Client: The target is a bacterial RidA family protein: MKKTGYNTENLGQLPWFNWGLDVSGAKDFFFVTGTCDYNHKGVIKNPNDPIGQTKQILAYMEEVFSQAGYTKQDIVAINWCVTKDVNPAQTRAILKVWEDYIDDLEVKPSGGTWKYIHALIDPGMMVELELILAR

The starting minibinder is: SRAEEAVRIAREYLEKYDLEVKDASADVSEHNDDIFAVVDVTLENGEKFPMLLVFRDGEVRIYMFNTLEQALDQIREYI

The predicted pose of the binder on its target:
Amino acid sequence: MKKTGYNTENLGQLPWFNWGLDVSGAKDFFFVTGTCDYNHKGVIKNPNDPIGQTKQILAYMEEVFSQAGYTKQDIVAINWCVTKDVNPAQTRAILKVWEDYIDDLEVKPSGGTWKYIHALIDPGMMVELELILAR
Amino acid sequence: SRAEEAVRIAREYLEKYDLEVKDASADVSEHNDDIFAVVDVTLENGEKFPMLLVFRDGEVRIYMFNTLEQALDQIREYI
Repeated sequence: MKKTGYNTENLGQLPWFNWGLDVSGAKDFFFVTGTCDYNHKGVIKNPNDPIGQTKQILAYMEEVFSQAGYTKQDIVAINWCVTKDVNPAQTRAILKVWEDYIDDLEVKPSGGTWKYIHALIDPGMMVELELILAR
Repeated sequence: SRAEEAVRIAREYLEKYDLEVKDASADVSEHNDDIFAVVDVTLENGEKFPMLLVFRDGEVRIYMFNTLEQALDQIREYI
């Protein structure tokens, strides 16, 4: 499998994502279901802490995709949902959590879409992430 | 002091995520051996970052809100 990032001078260039990501010769794909900081006992471990929720979500997602032999190096796309109560400063901190998580990736994934939504499925959920992996 | 400790913890937490703190002050209260610190944070760019730190059983939990009123309201949920 080969990953090639595509960008344009007419958009800002940032080290944390590619504006387009071409994935050639992939054999297998893994789709991570939208994940929140909400465990099997119905507990949000990081209430009123969307930064902590993001860290917990990434940990859960890694537990899931690693069972199929994928690693974070295989991540090709992310998508974001945050609730309307997440303010711009909190947004920048959440993005920093992600940037740190992917800093060691050889080819950065597609950046996806950042969405401010009214609410997630349960009160107290402030962040929901989806990942697509390929190898 | 506990207020100074709360400000140091809040600053360290925010700076870990590249949020530079211009000014911060804490209003500390105690309920049933728990310490609640409402931290009024102003970032270098002028944005507000209201926080609540709860010191309980030798640990600190960090919460953040859009307004100081929300932080104060959250204390009532823990009492």

Consultant: All the structures and outcomes discussed here are computed predictions, not laboratory measurements.

Client: What does K16D do in the binder's first helix?

Consultant: It is expected to help. The binder's K16 sits close to the target's K55, putting two positive charges together. Aspartate only grazes the target's K96, so the gain probably comes from relieving repulsion. This variant becomes the incumbent, the best design so far and the base for further edits.

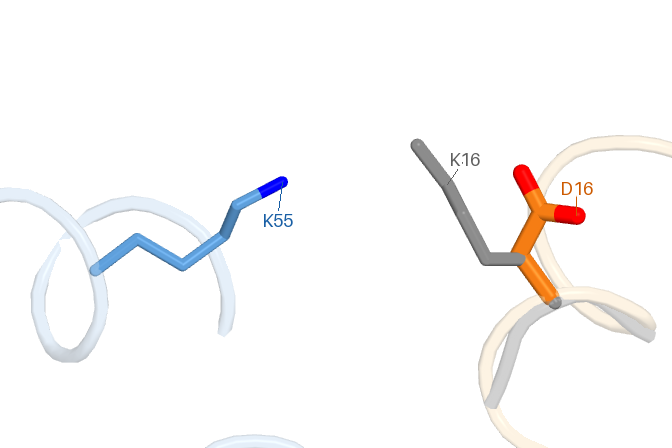
K16D is shown beside target K55, with the old side chain gray, the new one orange and the target blue. Only one of the repeated predictions is pictured each time, with dashes for its possible hydrogen bonds; the description keeps to bonds found in a majority of the models.

Client: What about Y63P+F65Y+Y78F?

Consultant: These edits are expected to hurt badly. In the incumbent, Y63 on strand 4 rests against the target's P47 and N48, while F65 and, faintly, Y78 also meet N48. The variant cannot be placed reliably on the target. Proline may distort the strand, though its effect is not isolated.

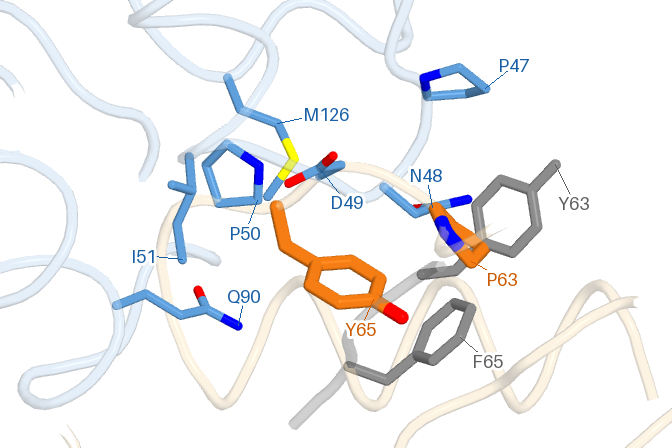
Y63P and F65Y are overlaid on the incumbent's pose near target P47, N48 and D49.

Client: And Y13I alone?

Consultant: It is expected to hurt a great deal. The binder's Y13, on helix 1, hydrogen-bonds to the target's D49. An isoleucine side chain cannot make that bond, which may be why no convincing complex emerges.

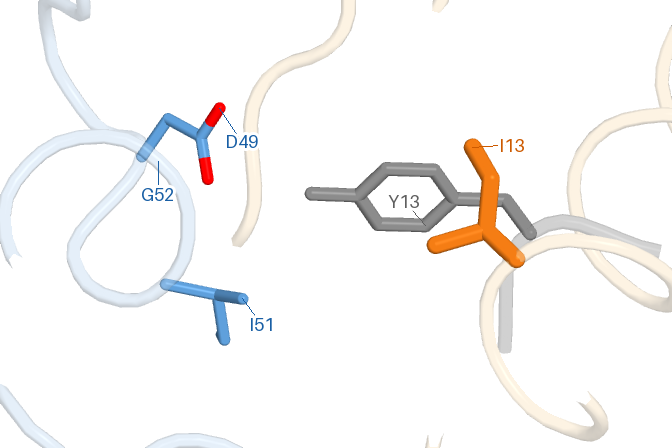
Y13I appears with target D49, I51 and G52.

Client: How does Y17F+L19V+E47V fare?

Consultant: Expect it to hurt severely. The binder's Y17 lies against the target's I51, A93 and V97 and hydrogen-bonds to K55. Binder L19 meets target A89, and binder E47 forms a salt bridge with target R92. The edits remove a hydroxyl, some nonpolar reach and a charge, and any of these losses could explain the variant's uncertain placement.

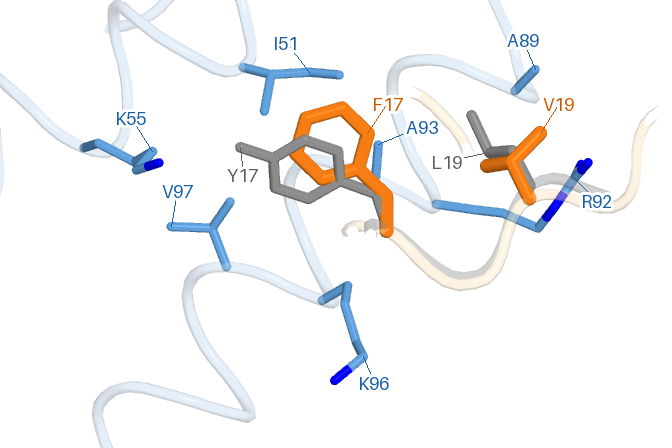
Y17F and L19V are superimposed on the incumbent's pose among target I51, K55, A89, A93 and V97.

Client: What happens with Y13Q+N45D+N66R?

Consultant: The combination is expected to hurt greatly, and it leaves no dependable pose. It replaces the tyrosine bonded to target D49, along with the binder's loop residue N66, which hydrogen-bonds to target N87 and the backbone of D85. Binder N45 only brushes target R92. Disrupted hydrogen bonding is a plausible cause, but the edits cannot be separated.

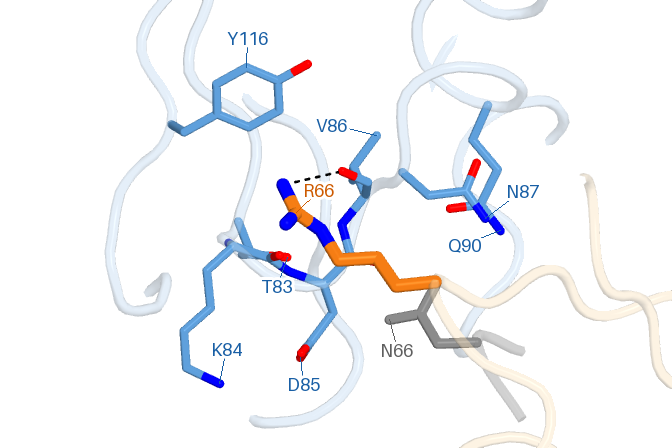
N66R is shown near target D85, N87 and Q90.

Client: What about E47A by itself?

Consultant: That edit is expected to hurt sharply. Alanine removes the salt bridge from the binder's strand 3 to the target's R92, and the modelled docking becomes unreliable. With nothing else changed, this suggests the glutamate is an important anchor.

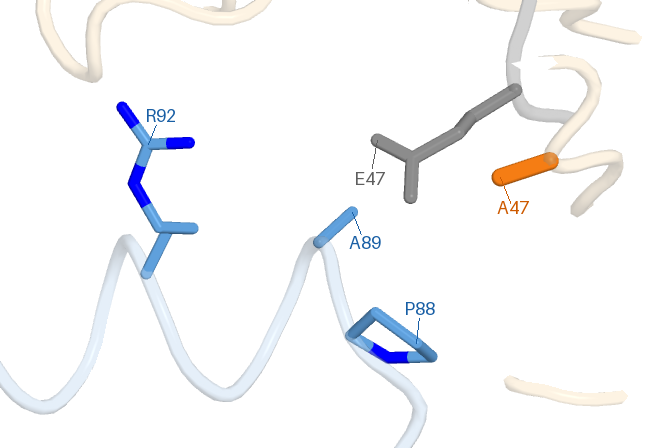
E47A appears opposite target P88, A89 and R92.

Client: And L43I+F49R+N66H?

Consultant: Together they are expected to hurt heavily. The binder's L43 has only marginal contact with target A89 and R92, but its F49 sits against A89 and Q90. Arginine puts a charge in place of that ring, while histidine may not reproduce N66's bonds to target D85 and N87. With no trustworthy pose, both explanations remain tentative.

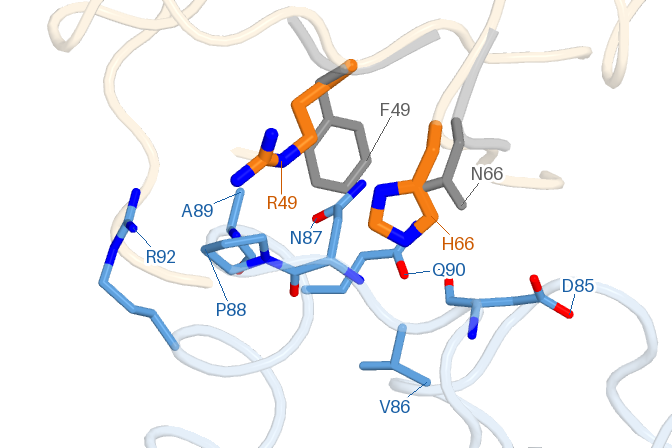
F49R and N66H are laid over the incumbent's pose near target D85, N87, A89 and Q90.

Client: What does D16E do?

Consultant: It is expected to make little difference. Either acid just skims the target's K96, and both avoid a like charge beside K55. Binder L19 gains contact with target A93, and binder M64 gains a backbone hydrogen bond to target N48, without a clear net benefit. The incumbent keeps D16.

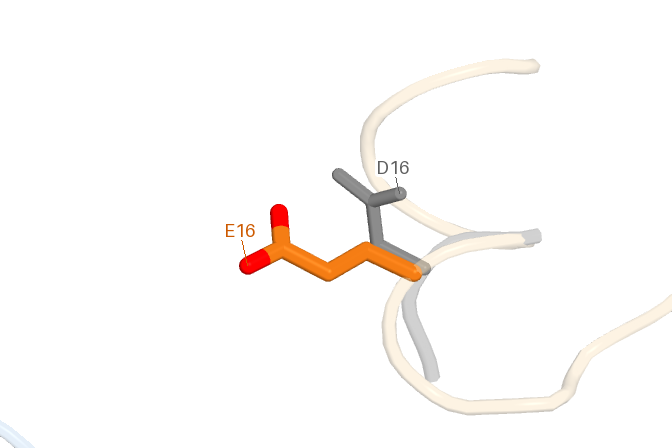
D16E is shown with no target residue close enough to be drawn.

Client: How about Y17V+R61N+Y63W?

Consultant: This variant is expected to help, and it becomes the incumbent. V17 keeps contact with the target's I51 and A93, trades V97 for K96, and gives up the hydrogen bond to K55. The binder's D16 now forms a salt bridge with K55, while its Y13 settles against target D49 and bonds to the backbone of G52. Perhaps the smaller valine lets helix 1 seat better.

On strand 4, N61 loses arginine's bond to the backbone of target K45, and W63 retains contact with target P47 and N48. Binder M64 and F65 lose their contacts with D49 and N48, respectively. No single edit can take the credit.

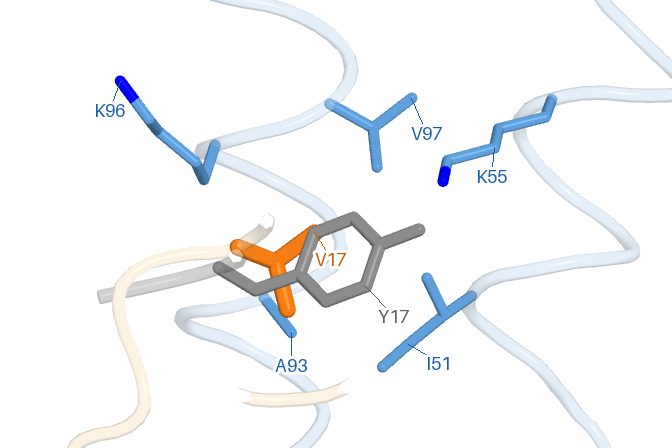
Y17V is shown among target I51, K55, A93, K96 and V97.

Client: What comes of V17Y+L43M+M64I?

Consultant: It is expected to hurt substantially, with no credible pose. The binder's M64 nestles against target P50, I51 and Q90, and its backbone pairs with that of N48. Isoleucine branches near the backbone and may fit poorly there. However, the restored Y17 or the edit at L43, which lightly contacts target A89, could contribute.

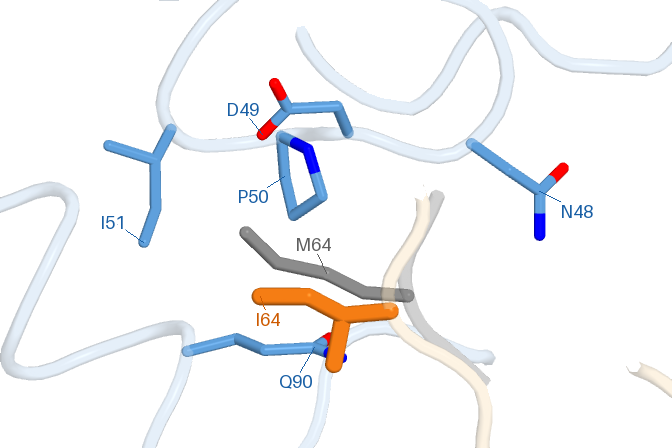
M64I is overlaid on the incumbent's pose beside target N48, P50, I51 and Q90.

Client: And D16K+V17Y+M64Y?

Consultant: Expect these to hurt badly. Lysine replaces the acid paired with target K55, and rigid rings replace the compact V17 and flexible M64, both beside target I51. Repulsion and crowding are reasonable guesses, although the predicted arrangement is too uncertain to show either.

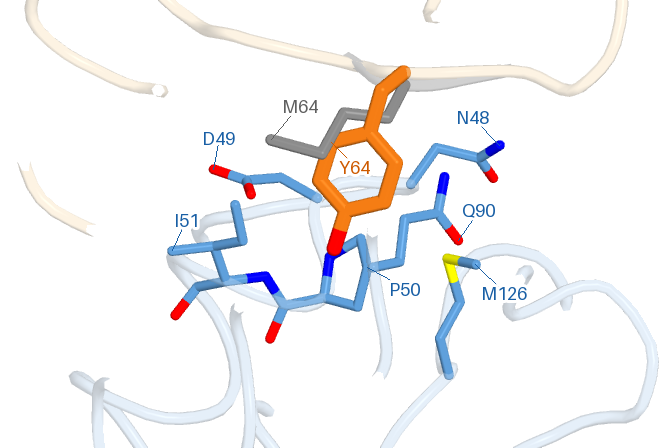
M64Y is superimposed on the incumbent's pose near target N48, P50, I51 and Q90.

Client: What is the effect of W63D?

Consultant: It is expected to hurt. Aspartate still meets the target's N48 but no longer reaches P47. Binder F49 loses target Q90 and binder M64 loses a backbone hydrogen bond to N48, although F65 regains contact with N48. A negative charge may be unwelcome beside this target loop, which already carries D49.

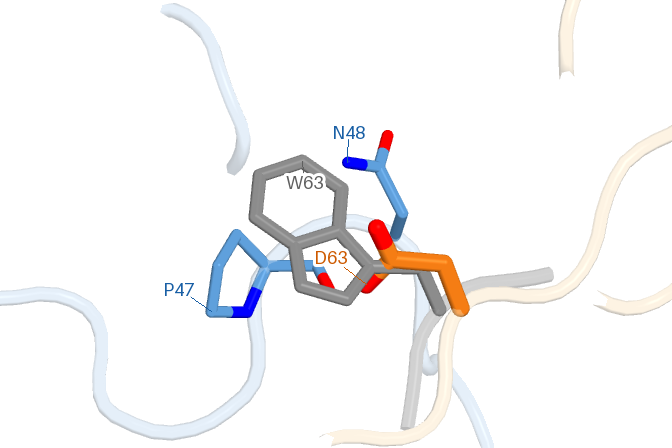
W63D appears next to target P47 and N48.

Client: What about D16Y?

Consultant: That is expected to hurt greatly. Tyrosine cannot keep the salt bridge to target K55, and the binder has no well-defined placement. Earlier designs dock without that bridge, so the ring's bulk may matter too.

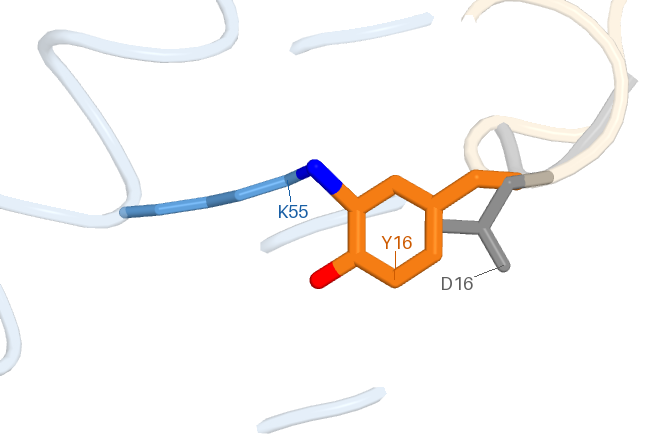
D16Y is shown beside target K55.

Client: How does I9L+W63S+Q70E compare?

Consultant: It is expected to help a great deal, and all three edits enter the incumbent. S63 touches target N48 but not P47. Binder M64 regains target D49 and binder F65 regains N48, while M64 loses a hydrogen bond to N48 but keeps their backbone-to-backbone pairing. Binder positions 9 and 70, both helical, make no consistent target contact before or after. A small, neutral serine may suit the target loop, but the contacts do not explain so large a gain or single out an edit.

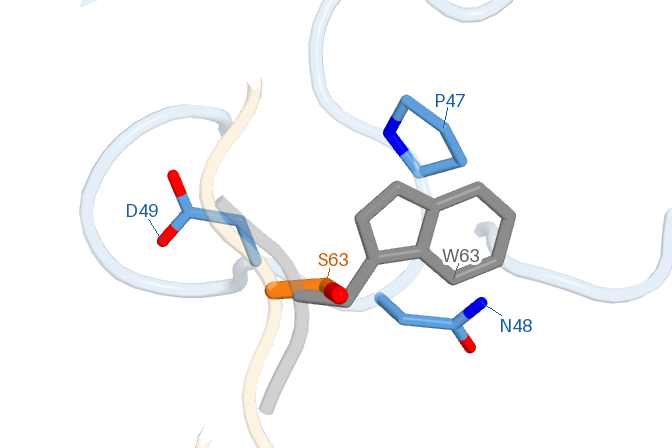
W63S is shown with target P47, N48 and D49.

Client: And D18Q+E47M+N61A?

Consultant: This set is expected to hurt severely. It removes the acids that pair binder D18 with target K96 and binder E47 with target R92, whereas N61 only grazes target K45 and P47. The lack of a reliable pose echoes E47A, so D18's own importance remains unclear.

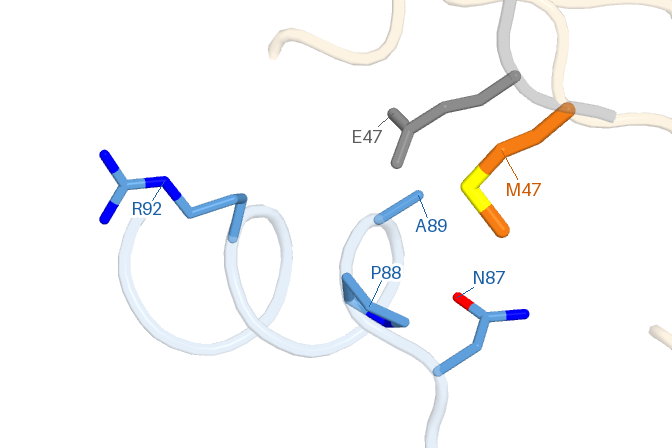
E47M appears near target P88, A89 and R92.

Client: What does M64R do?

Consultant: On its own, it is expected to hurt sharply. The binder's methionine fits among target D49, P50, I51 and Q90, and with arginine no convincing complex is predicted. Despite the nearby acid, the nonpolar surface of P50 and I51 probably accommodates a long, charged side chain poorly.

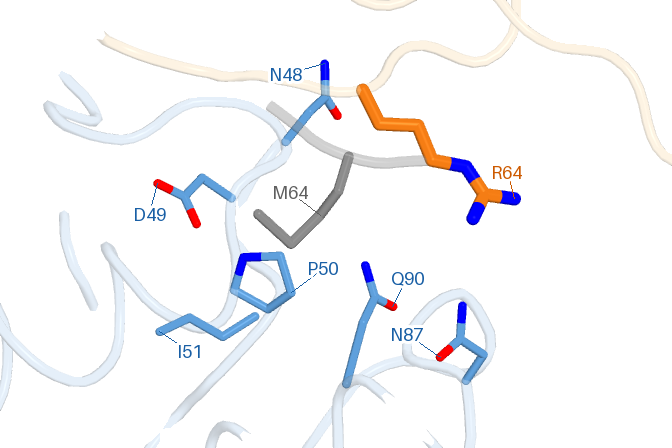
M64R is shown among target N48, D49, P50, I51 and Q90.

Client: What about Y13F+E47D+Q74S?

Consultant: These edits are expected to hurt heavily. F13 loses the hydrogen bonds to target D49 and G52 and only brushes I51 and K55. Binder D47 preserves the salt bridge to target R92, and S74 loses just a faint contact with target N48. The missing tyrosine hydroxyl seems the likeliest cause, consistent with Y13I, though this variant does not isolate it.

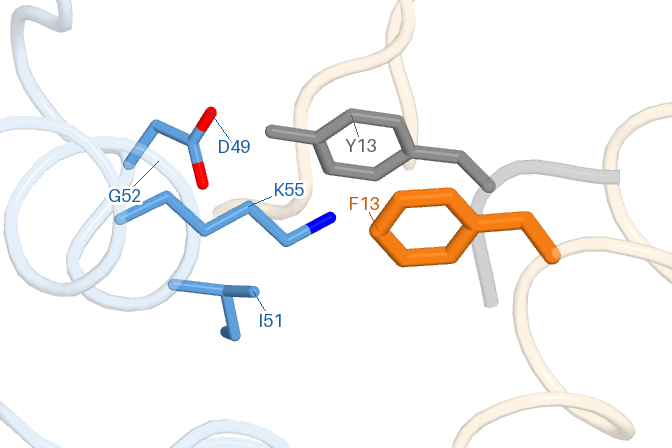
Y13F appears with target D49, I51, G52 and K55.

Client: Which design is best overall?

Consultant: The incumbent carrying I9L+K16D+Y17V+R61N+Y63S+Q70E. Together, these edits are expected to help greatly relative to the start, and the interface is predicted with confidence.

Its sequence is: SRAEEAVRLAREYLEDVDLEVKDASADVSEHNDDIFAVVDVTLENGEKFPMLLVFRDGEVNISMFNTLEEALDQIREYI

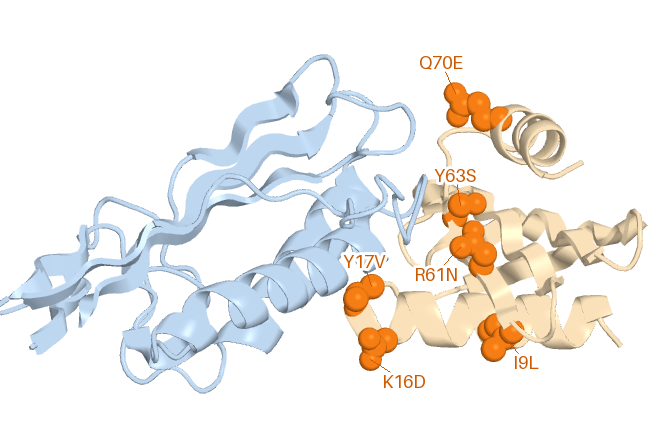
The whole final complex shows the target in pale blue and the binder in pale orange, with side chains that differ from the start as orange spheres.

Client: So what does this target want from a binder?

Consultant: The predictions favor nonpolar contacts supported by hydrogen bonds and well-placed acids. Single edits give the clearest support for tyrosine at binder position 13, bonding to target D49 and G52; an acid at 16, near target K55; glutamate at 47, paired with target R92; and methionine at 64, against target P50, I51 and Q90, with its backbone bonded to N48.

Evidence from combined edits is less direct. It favors keeping the binder's nonpolar V17, L19 and F49 over the target surface around I51, A89 and A93, its D18 beside target K96, and its N66 bonded to target D85 and N87. Binder position 63 need not be aromatic, since the best design has serine there.

The predictions argue against lysine or tyrosine at binder position 16, aspartate at 63, arginine at 64, and losing either the hydroxyl-bearing ring at 13 or the negative charge at 47.